The target is a PIN domain nuclease from an unclassified member of the Syntrophobacterales, and the sequence used here may be just one domain of the protein. The site is a patch of helices and loops where exposed hydrophobic side chains sit beside acidic ones. The binder is a nanobody, numbered sequentially along its chain rather than by an antibody scheme.

The target sequence: MIAVDTNILVRYAVKDDRRQTLLATNFLASHQCYVLKTVLLELIWVLSSPLGYQLGRAMVVGRVRHILGLPTVAMEEALQAAQALDWYLGLVQSCRLNQILTNDSGY

The starting nanobody: EVQLVESGGGLVQAGGSLRLFCAASGFTVSDYHMAWLRQAPGKRREWVALILISGNLFYADSVKDRFTISRDNAKNTVSLQMNSLKPEDTAIYFCARMDPYGNILWGQGTQVTVSS

Structure prediction before any mutation:
């Protein structure tokens, strides 16, 4: 099982470079991939940020759910991640998503 | 006081190179996702390059393979190396940071002009 890099997930989700999209698709199809919570947070930020791709929340959640639903992909604490995506889709602020995913109540 | 100050802009001929610098004060650059954006005359501000806290890098298609974002934690700076410059790269370049609440801190911008 391989911890997947954020770059691979962004290329798969955005499909902005045909060659890189094909490489990312093939990687996700041919390996047992593991998505860390930190990687999920980075993916959501890059897709949603006004300093990045600026995708709307519904589009971000749709792309992320598609990735996490792939048969070759496992998610760190999958139930917590699913709850965070439901909350993000229903809310306006990404800071609460970070709190749920990091499991660090001390800050 | 939290602030970003860009420098290194100027006039350069097409095909040339420039390196921009963004000096941060009041916070540590490695604690935030940092971005370069640009605004050409009469156009909307567009993102150019991102460096994440993790060190992962992302580029807009129009600058991919020509521009390189980097971070110097010892100097508390973010840089943009711009190679193979084109007239369409002419813009004011801004450094930016986003806080956890979605507020964006902008620098004042530095002008880059690429002559044909």
């Amino acid at each position: 099982m391989i911890a997947v890099d954020t770059n691979i997930l962004v290329r798969y989700a955005v499909k902005d470079d045909r060659r890189q999209t094909l490489l990312a698709t093939n990687f996700l199809a041919s390996h047992q991939c593991y998505v860390l919570k930190t990687v999920l947070l980075e993916l959501i930020w890059v897709l949603s940020s006004p300093l990045g791709y600026q995708l709307g929340r519904a589009m971000v959640v749709g792309r992320v759910r598609h990735i996490l639903g792939l048969p070759t992909v496992a998610m760190e604490e999958a139930l917590q991640a699913a709850q965070a995506l439901d909350w993000y889709l229903g809310l306006v602020q990404s800071c609460r998503l970070n709190q749920i995913l990091t499991n660090d109540s001390g800050y | 006081e939290v602030q970003l100050v860009e420098s290194g802009g100027g006039l350069v001929q097409a095909g040339g190179s420039l390196r921009l610098f963004c000096a941060a004060s009041g916070f540590t650059v490695s604690d935030y996702h940092m971005a370069w954006l640009r605004q050409a005359p009469g156009k909307r501000r567009e993102w150019v390059a991102l460096i994440l806290i993790s060190g992962n890098l992302f580029y807009a298609d129009s600058v991919k393979d020509r521009f390189t974002i980097s971070r110097d934690n010892a100097k508390n700076t973010v840089s943009l190396q711009m190679n193979s410059l084109k007239p369409e790269d002419t813009a004011i370049y801004f450094c930016a940071r986003m806080d956890p609440y979605g507020n964006i801190l902008w620098g004042q911008g530095t002008q880059v002009t690429v002559s044909s």

Nothing here is measured in a lab: the structures are predicted, and each effect is called from a computed score for the interface.

At the start, the target's loop residue L51 is surrounded by the nanobody's A35, L37, W47, L50, A96, M98, I104 and W106. CDR2 lies across the target's helical W45 and V46 and reaches its acidic D5 and E42, while H33 in CDR1 also rests against the target's W45. Each mutant is compared with the parent sequence, meaning the best design up to that point.

What does M98T do in CDR3? It is predicted to diminish binding. The methionine lies against the target's P50 and L51, and with threonine the model cannot place the nanobody with confidence. A short, branched side chain may lack the reach this spot requires.

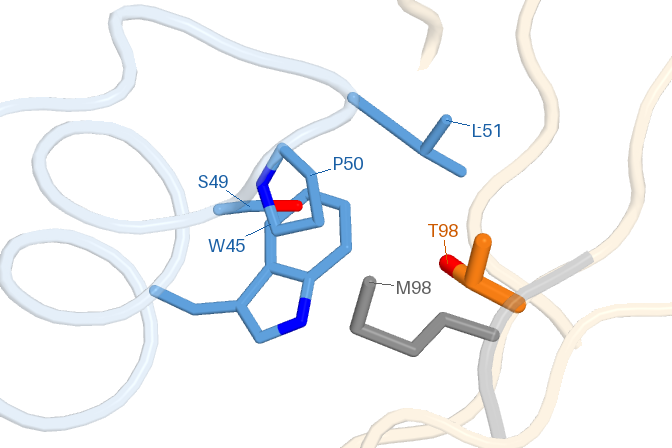
M98T near the target's W45, S49, P50 and L51, with the old side chain in gray, the new one in orange and target residues in blue. Only one of the repeated predictions is pictured each time, with dashes for its possible hydrogen bonds; the text counts only contacts that most of the models share.

How about M98L at the same position? This mutant underperforms badly in silico, again without a reliable binding mode. Leucine is about as hydrophobic as methionine, but it is forked and less flexible, so shape probably counts for more than greasiness beside the target's P50 and L51.

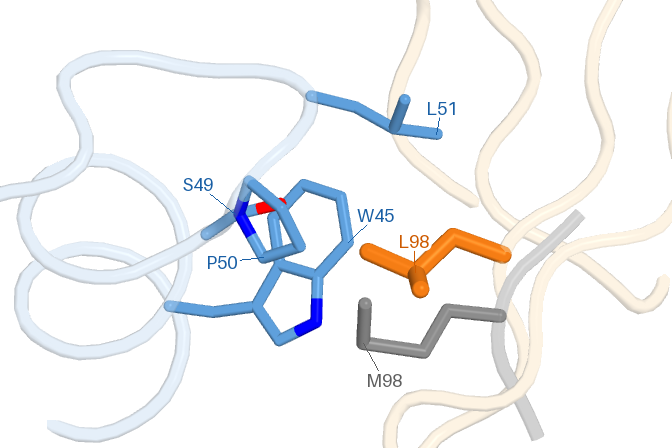
M98L with the target's W45, S49, P50 and L51.

What happens with N56K in CDR2? The replacement is predicted to boost binding. Asparagine hydrogen-bonds to the target's D5 and E42. Lysine forms salt bridges with both, lies along D5 and T6, and adds a hydrogen bond to T6. Elsewhere, the nanobody's L50 gains contact with the target's V46. A positive charge between two carboxylates is the likely source of the gain, and K56 joins the parent sequence.

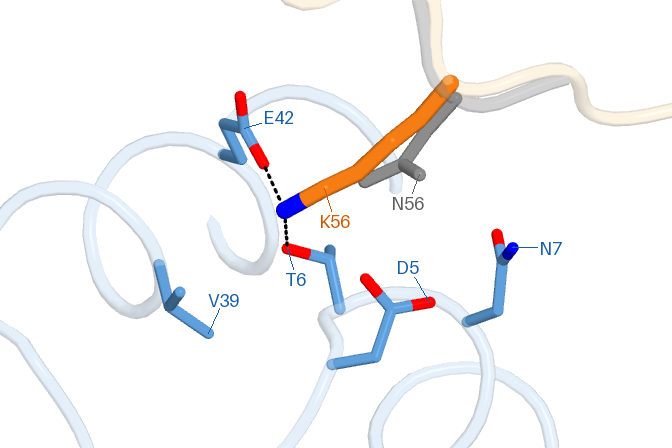
N56K among the target's D5, T6, N7, V39 and E42.

What if H33M in CDR1 is combined with K56N? The pair is far inferior by the score, and its placement on the target is uncertain. Returning to asparagine gives up the salt bridges just gained, while methionine removes the ring that meets the target's W45. Both could contribute, and this mutant does not separate them.

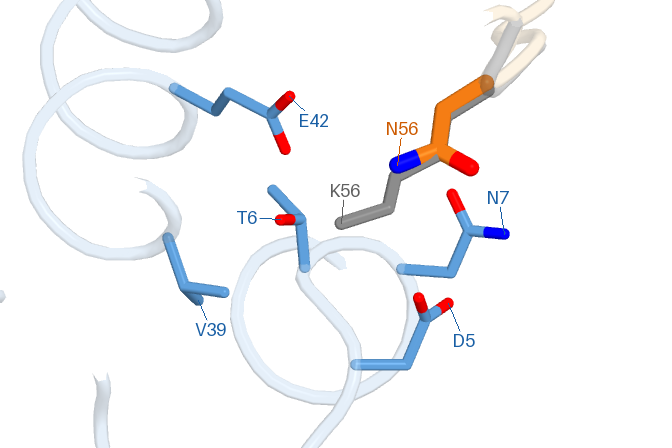
K56N, overlaid on the earlier design's pose, with the target's D5, T6 and E42.

How do F58S in CDR2 and M98I in CDR3 fare together? They are predicted to diminish binding sharply, leaving no trustworthy model of the complex. F58 spans the target's T6, N7, V10 and V46, a surface that little serine could hardly cover. Isoleucine puts another branched side chain beside the target's P50 and L51. Either change could be responsible.

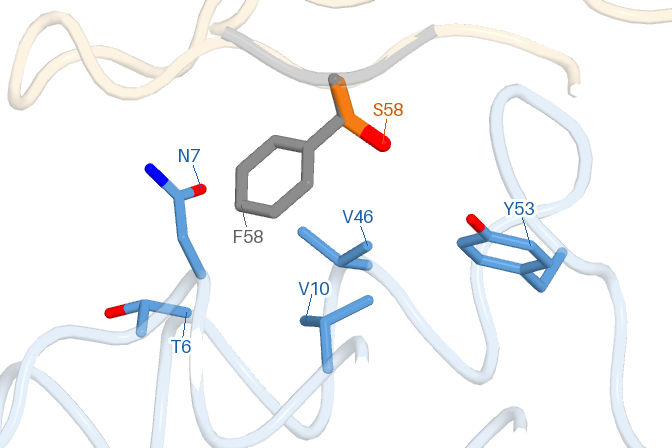
F58S, overlaid on the earlier design's pose, with the target's T6, N7, V10 and V46.

What is the effect of I104V, which trims one carbon from CDR3? It underperforms by a wide margin in silico. I104 touches the target's P50 and L51, and the valine mutant has no dependable docking. Shortening the side chain may open a gap in the hydrophobic enclosure around that loop.

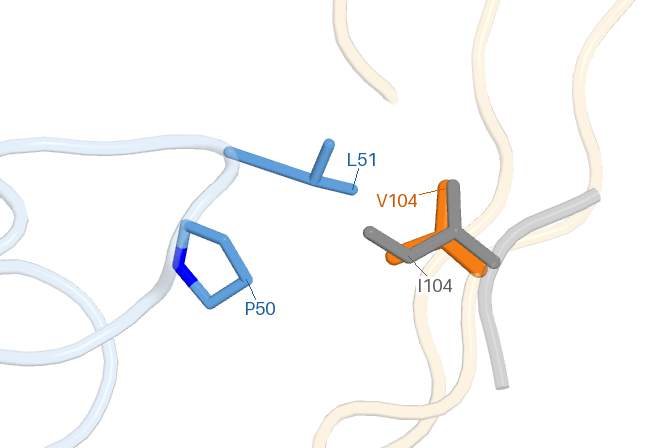
I104V, overlaid on the earlier design's pose, beside the target's P50 and L51.

And F58Y, which adds just a hydroxyl? The score rates it far inferior, and the model no longer settles on an arrangement. The phenylalanine ring fits against the target's T6, N7, V10 and V46. Plausibly there is no room for an extra oxygen there, or no partner to repay the cost of burying it.

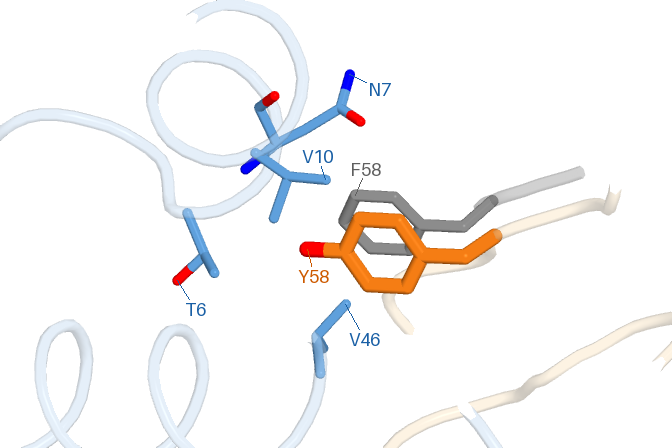
F58Y against the target's T6, N7, V10 and V46.

Where does L57I, next door in CDR2, lead? Predicted binding drops steeply, and the pose becomes unreliable. L57 only grazes the target's N7, so the contacts do not explain this result. Branching closer to the backbone might disturb the neighboring K56 and F58, but that is a guess.

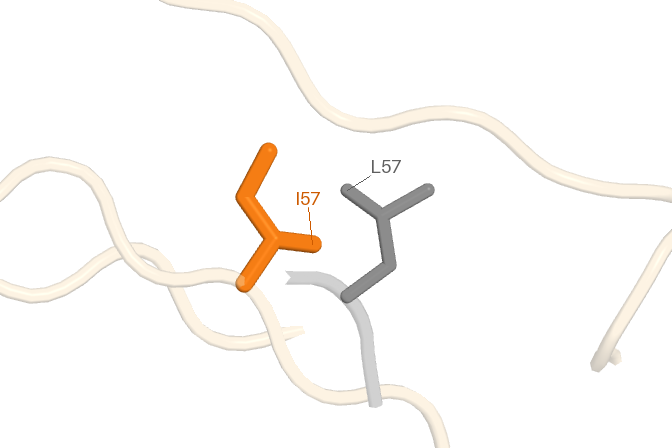
L57I, with no target residue near enough to be drawn.

How does arginine compare with lysine in K56R? It heavily underperforms in silico, with no convincing placement. The charge is unchanged, but lysine's compact amino group bridges the target's D5 and E42 while its side chain also bonds to T6. Arginine's longer reach and broad, flat tip may not match that geometry.

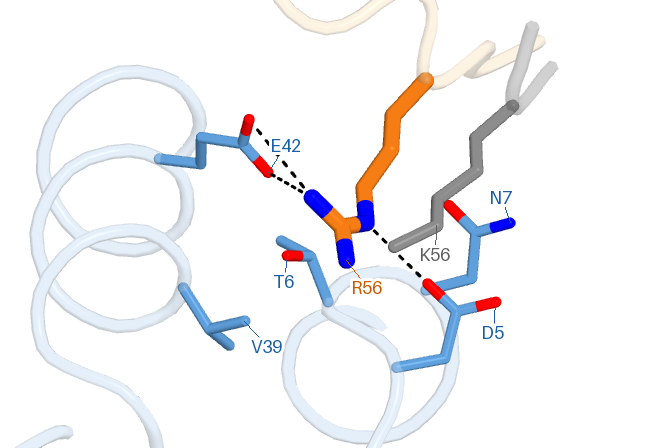
K56R among the target's D5, T6, N7, V39 and E42.

What comes of pairing H33N with K56N? This mutant is predicted to diminish binding greatly, and its orientation is unresolved. It gives up the charge facing the target's D5 and E42, and offers the target's W45 a small amide in place of a ring. The cost of H33N alone remains unknown.

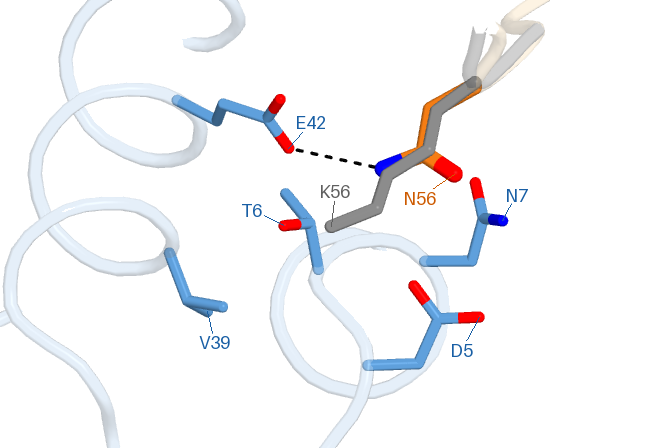
K56N with the target's D5, T6 and E42.

What about F58V, a smaller hydrophobic residue? By the score it is much inferior, and the complex cannot be modelled with confidence. Valine probably cannot stretch from the target's T6 and N7 across to V10 and V46. Taken with the tyrosine result, this suggests a space closely matched to phenylalanine.

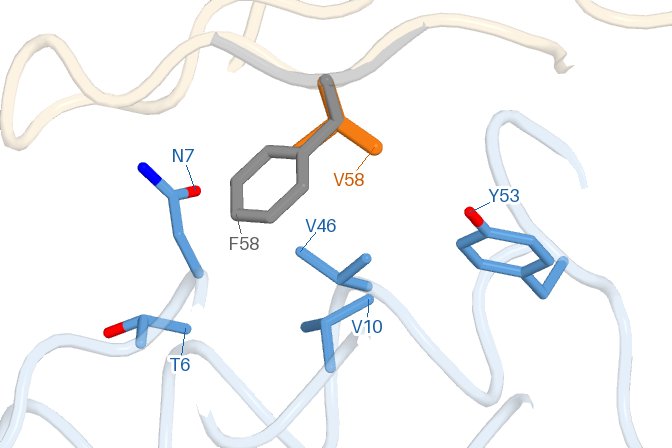
F58V, overlaid on the earlier design's pose, with the target's T6, N7, V10 and V46.

How does CDR2 respond to L52M with Y59P? The mutant falls far below the parent sequence in silico and has no firm pose. The nanobody's L52 nestles against the target's E42, W45 and V46, where methionine may fit differently. Y59 only brushes the target's Y53, but proline removes a backbone hydrogen-bond donor and could distort the strand carrying F58. The two effects cannot be untangled here.

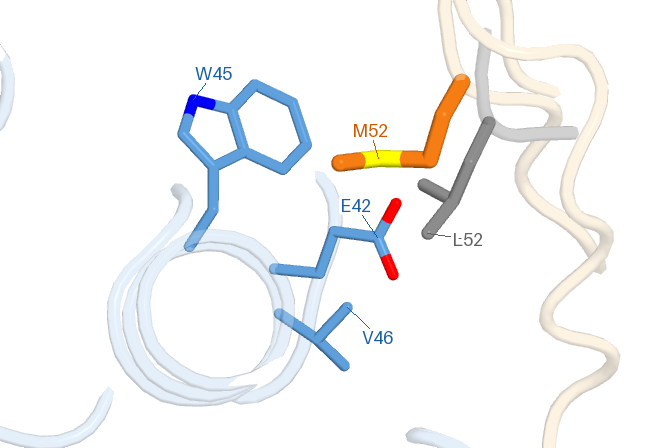
L52M beside the target's E42, W45 and V46.

What does a negative charge do in CDR3, with M98E? It is predicted to boost binding substantially. Where methionine leans on the target's P50 and L51, glutamate rests against W45 and hydrogen-bonds to both W45 and S49. The nanobody's K56 also gains packing against the target's E42.

Glutamate keeps a slender, flexible stem like methionine's, which threonine and leucine lack, and ends in oxygens that can accept hydrogen bonds. That combination seems to suit the polar groups at the edge of this hydrophobic patch. The parent sequence now carries K56 and E98.

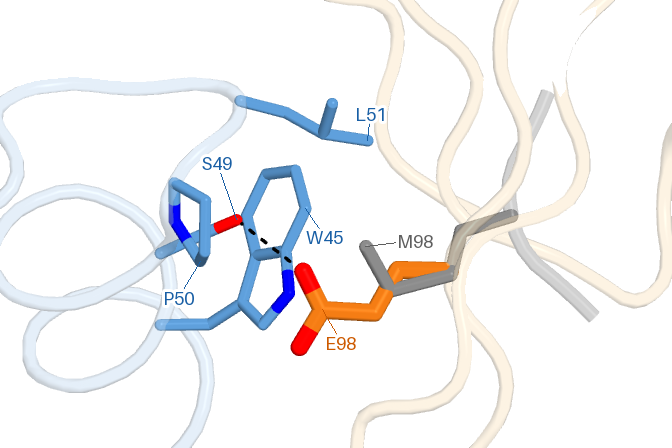
M98E with the target's W45, S49, P50 and L51.

What follows from L50Y and L52K together in CDR2? The pair is far inferior by the score, with no credible docking. Both leucines now touch the target's W45 and V46, and L52 also meets its E42. Lysine might in principle pair with that acid, but it brings charge to a hydrophobic surface, while tyrosine adds bulk. Either could spoil the fit.

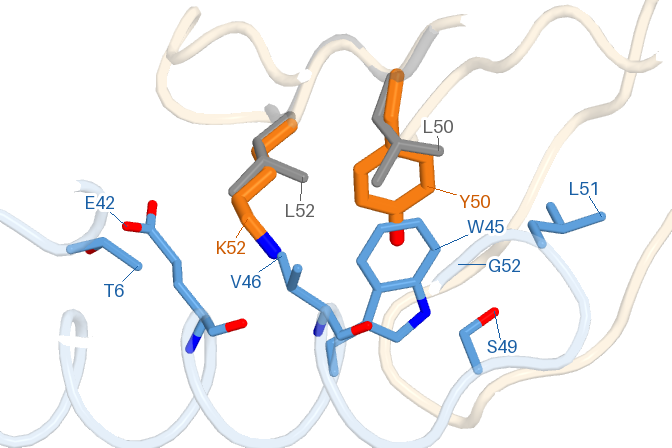
L50Y and L52K, overlaid on the earlier design's pose, near the target's E42, W45, V46 and L51.

What if leucine and an aromatic ring trade places, with L52Y and F58L? The mutant underperforms severely in silico, and the model is unsure where it sits. Tyrosine may crowd the target's E42, W45 and V46, and leucine may cover less of its N7 and V10. Neither is isolated, though the result agrees with the other replacements of F58.

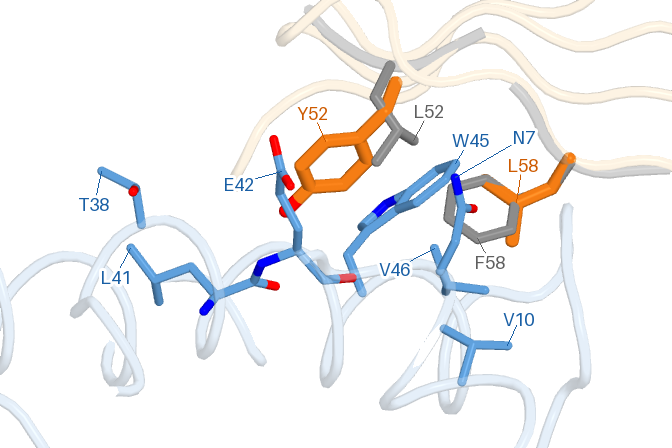
L52Y and F58L, overlaid on the earlier design's pose, with the target's N7, V10, E42, W45 and V46.

How do I53T and Y59I, both in CDR2, turn out? Together they are superior by the score. Neither nanobody position holds a steady contact with the target before or after, so contacts offer no explanation. An indirect effect on the shape of CDR2 is possible, and the gain cannot be assigned to either replacement. Both enter the parent sequence.

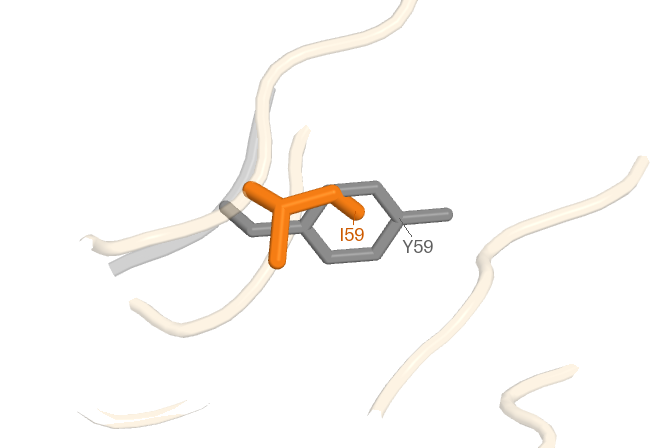
Y59I, with no target residue within drawing range.

What does H33Y do on its own in CDR1? It is predicted to diminish binding drastically, and confidence in the pose is lost. Histidine sits against the target's W45, which also meets the nanobody's L50, L52 and E98. A larger ring may simply not fit in that busy corner.

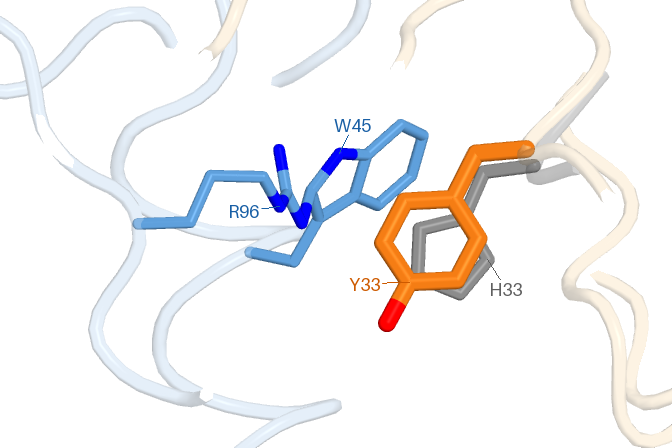
H33Y near the target's W45 and R96.

And what of I59Y combined with E98L? This mutant is much inferior in silico and lacks a well-defined binding mode. Leucine cannot make glutamate's side-chain hydrogen bonds to the target's W45 and S49, and it already fared poorly in M98L, which makes it the likelier cause. Still, I59Y undoes half of the last accepted change and may contribute.

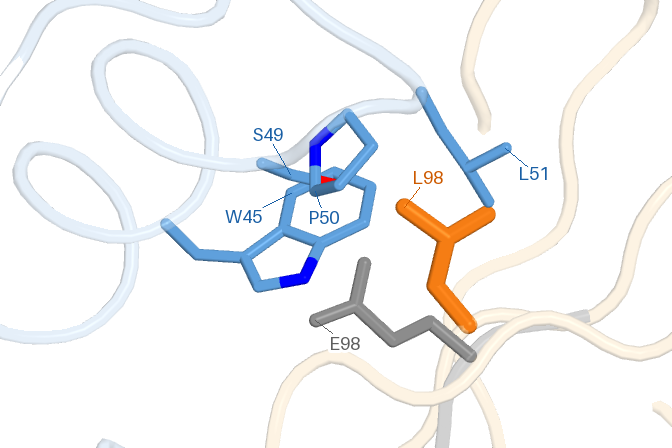
E98L, overlaid on the earlier design's pose, with the target's W45, S49, P50 and L51.

The best design overall carries I53T, N56K, Y59I and M98E. It is far superior to the starting nanobody by the score, and its interface is predicted with confidence.

Its sequence: EVQLVESGGGLVQAGGSLRLFCAASGFTVSDYHMAWLRQAPGKRREWVALILTSGKLFIADSVKDRFTISRDNAKNTVSLQMNSLKPEDTAIYFCAREDPYGNILWGQGTQVTVSS

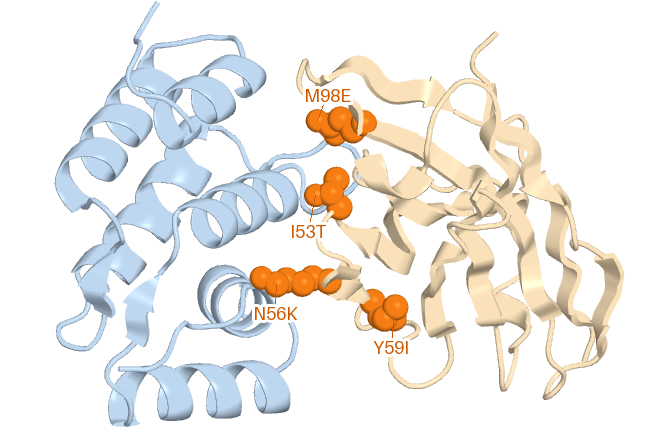
The final complex, with the target in pale blue, the nanobody in pale orange and the side chains that differ from the start as orange spheres.

So what does this target want from a binder? The predictions favor a hydrophobic enclosure for its L51, built from the nanobody's A35, L37, W47, A96, I104 and W106, with the full length of isoleucine at 104. Along the target's W45 and V46, they favor keeping H33, L50 and L52, although the leucines are only varied in double mutants. Phenylalanine at 58 covers the target's T6, N7, V10 and V46.

The preferred polar contacts are just as specific. Lysine at 56 bridges the target's D5 and E42, helped by a hydrogen bond from S54 to E42, and glutamate at 98 bonds to the target's W45 and S49. At the rim, the nanobody's D61 pairs with the target's R11, though it also lies near the like charges of D16 and D17.

The predictions argue against threonine or leucine at 98, arginine at 56, tyrosine at 33, and either enlarging or shrinking F58. They also warn against assuming that a conservative replacement is safe, since even L57I and I104V carry a large computed cost.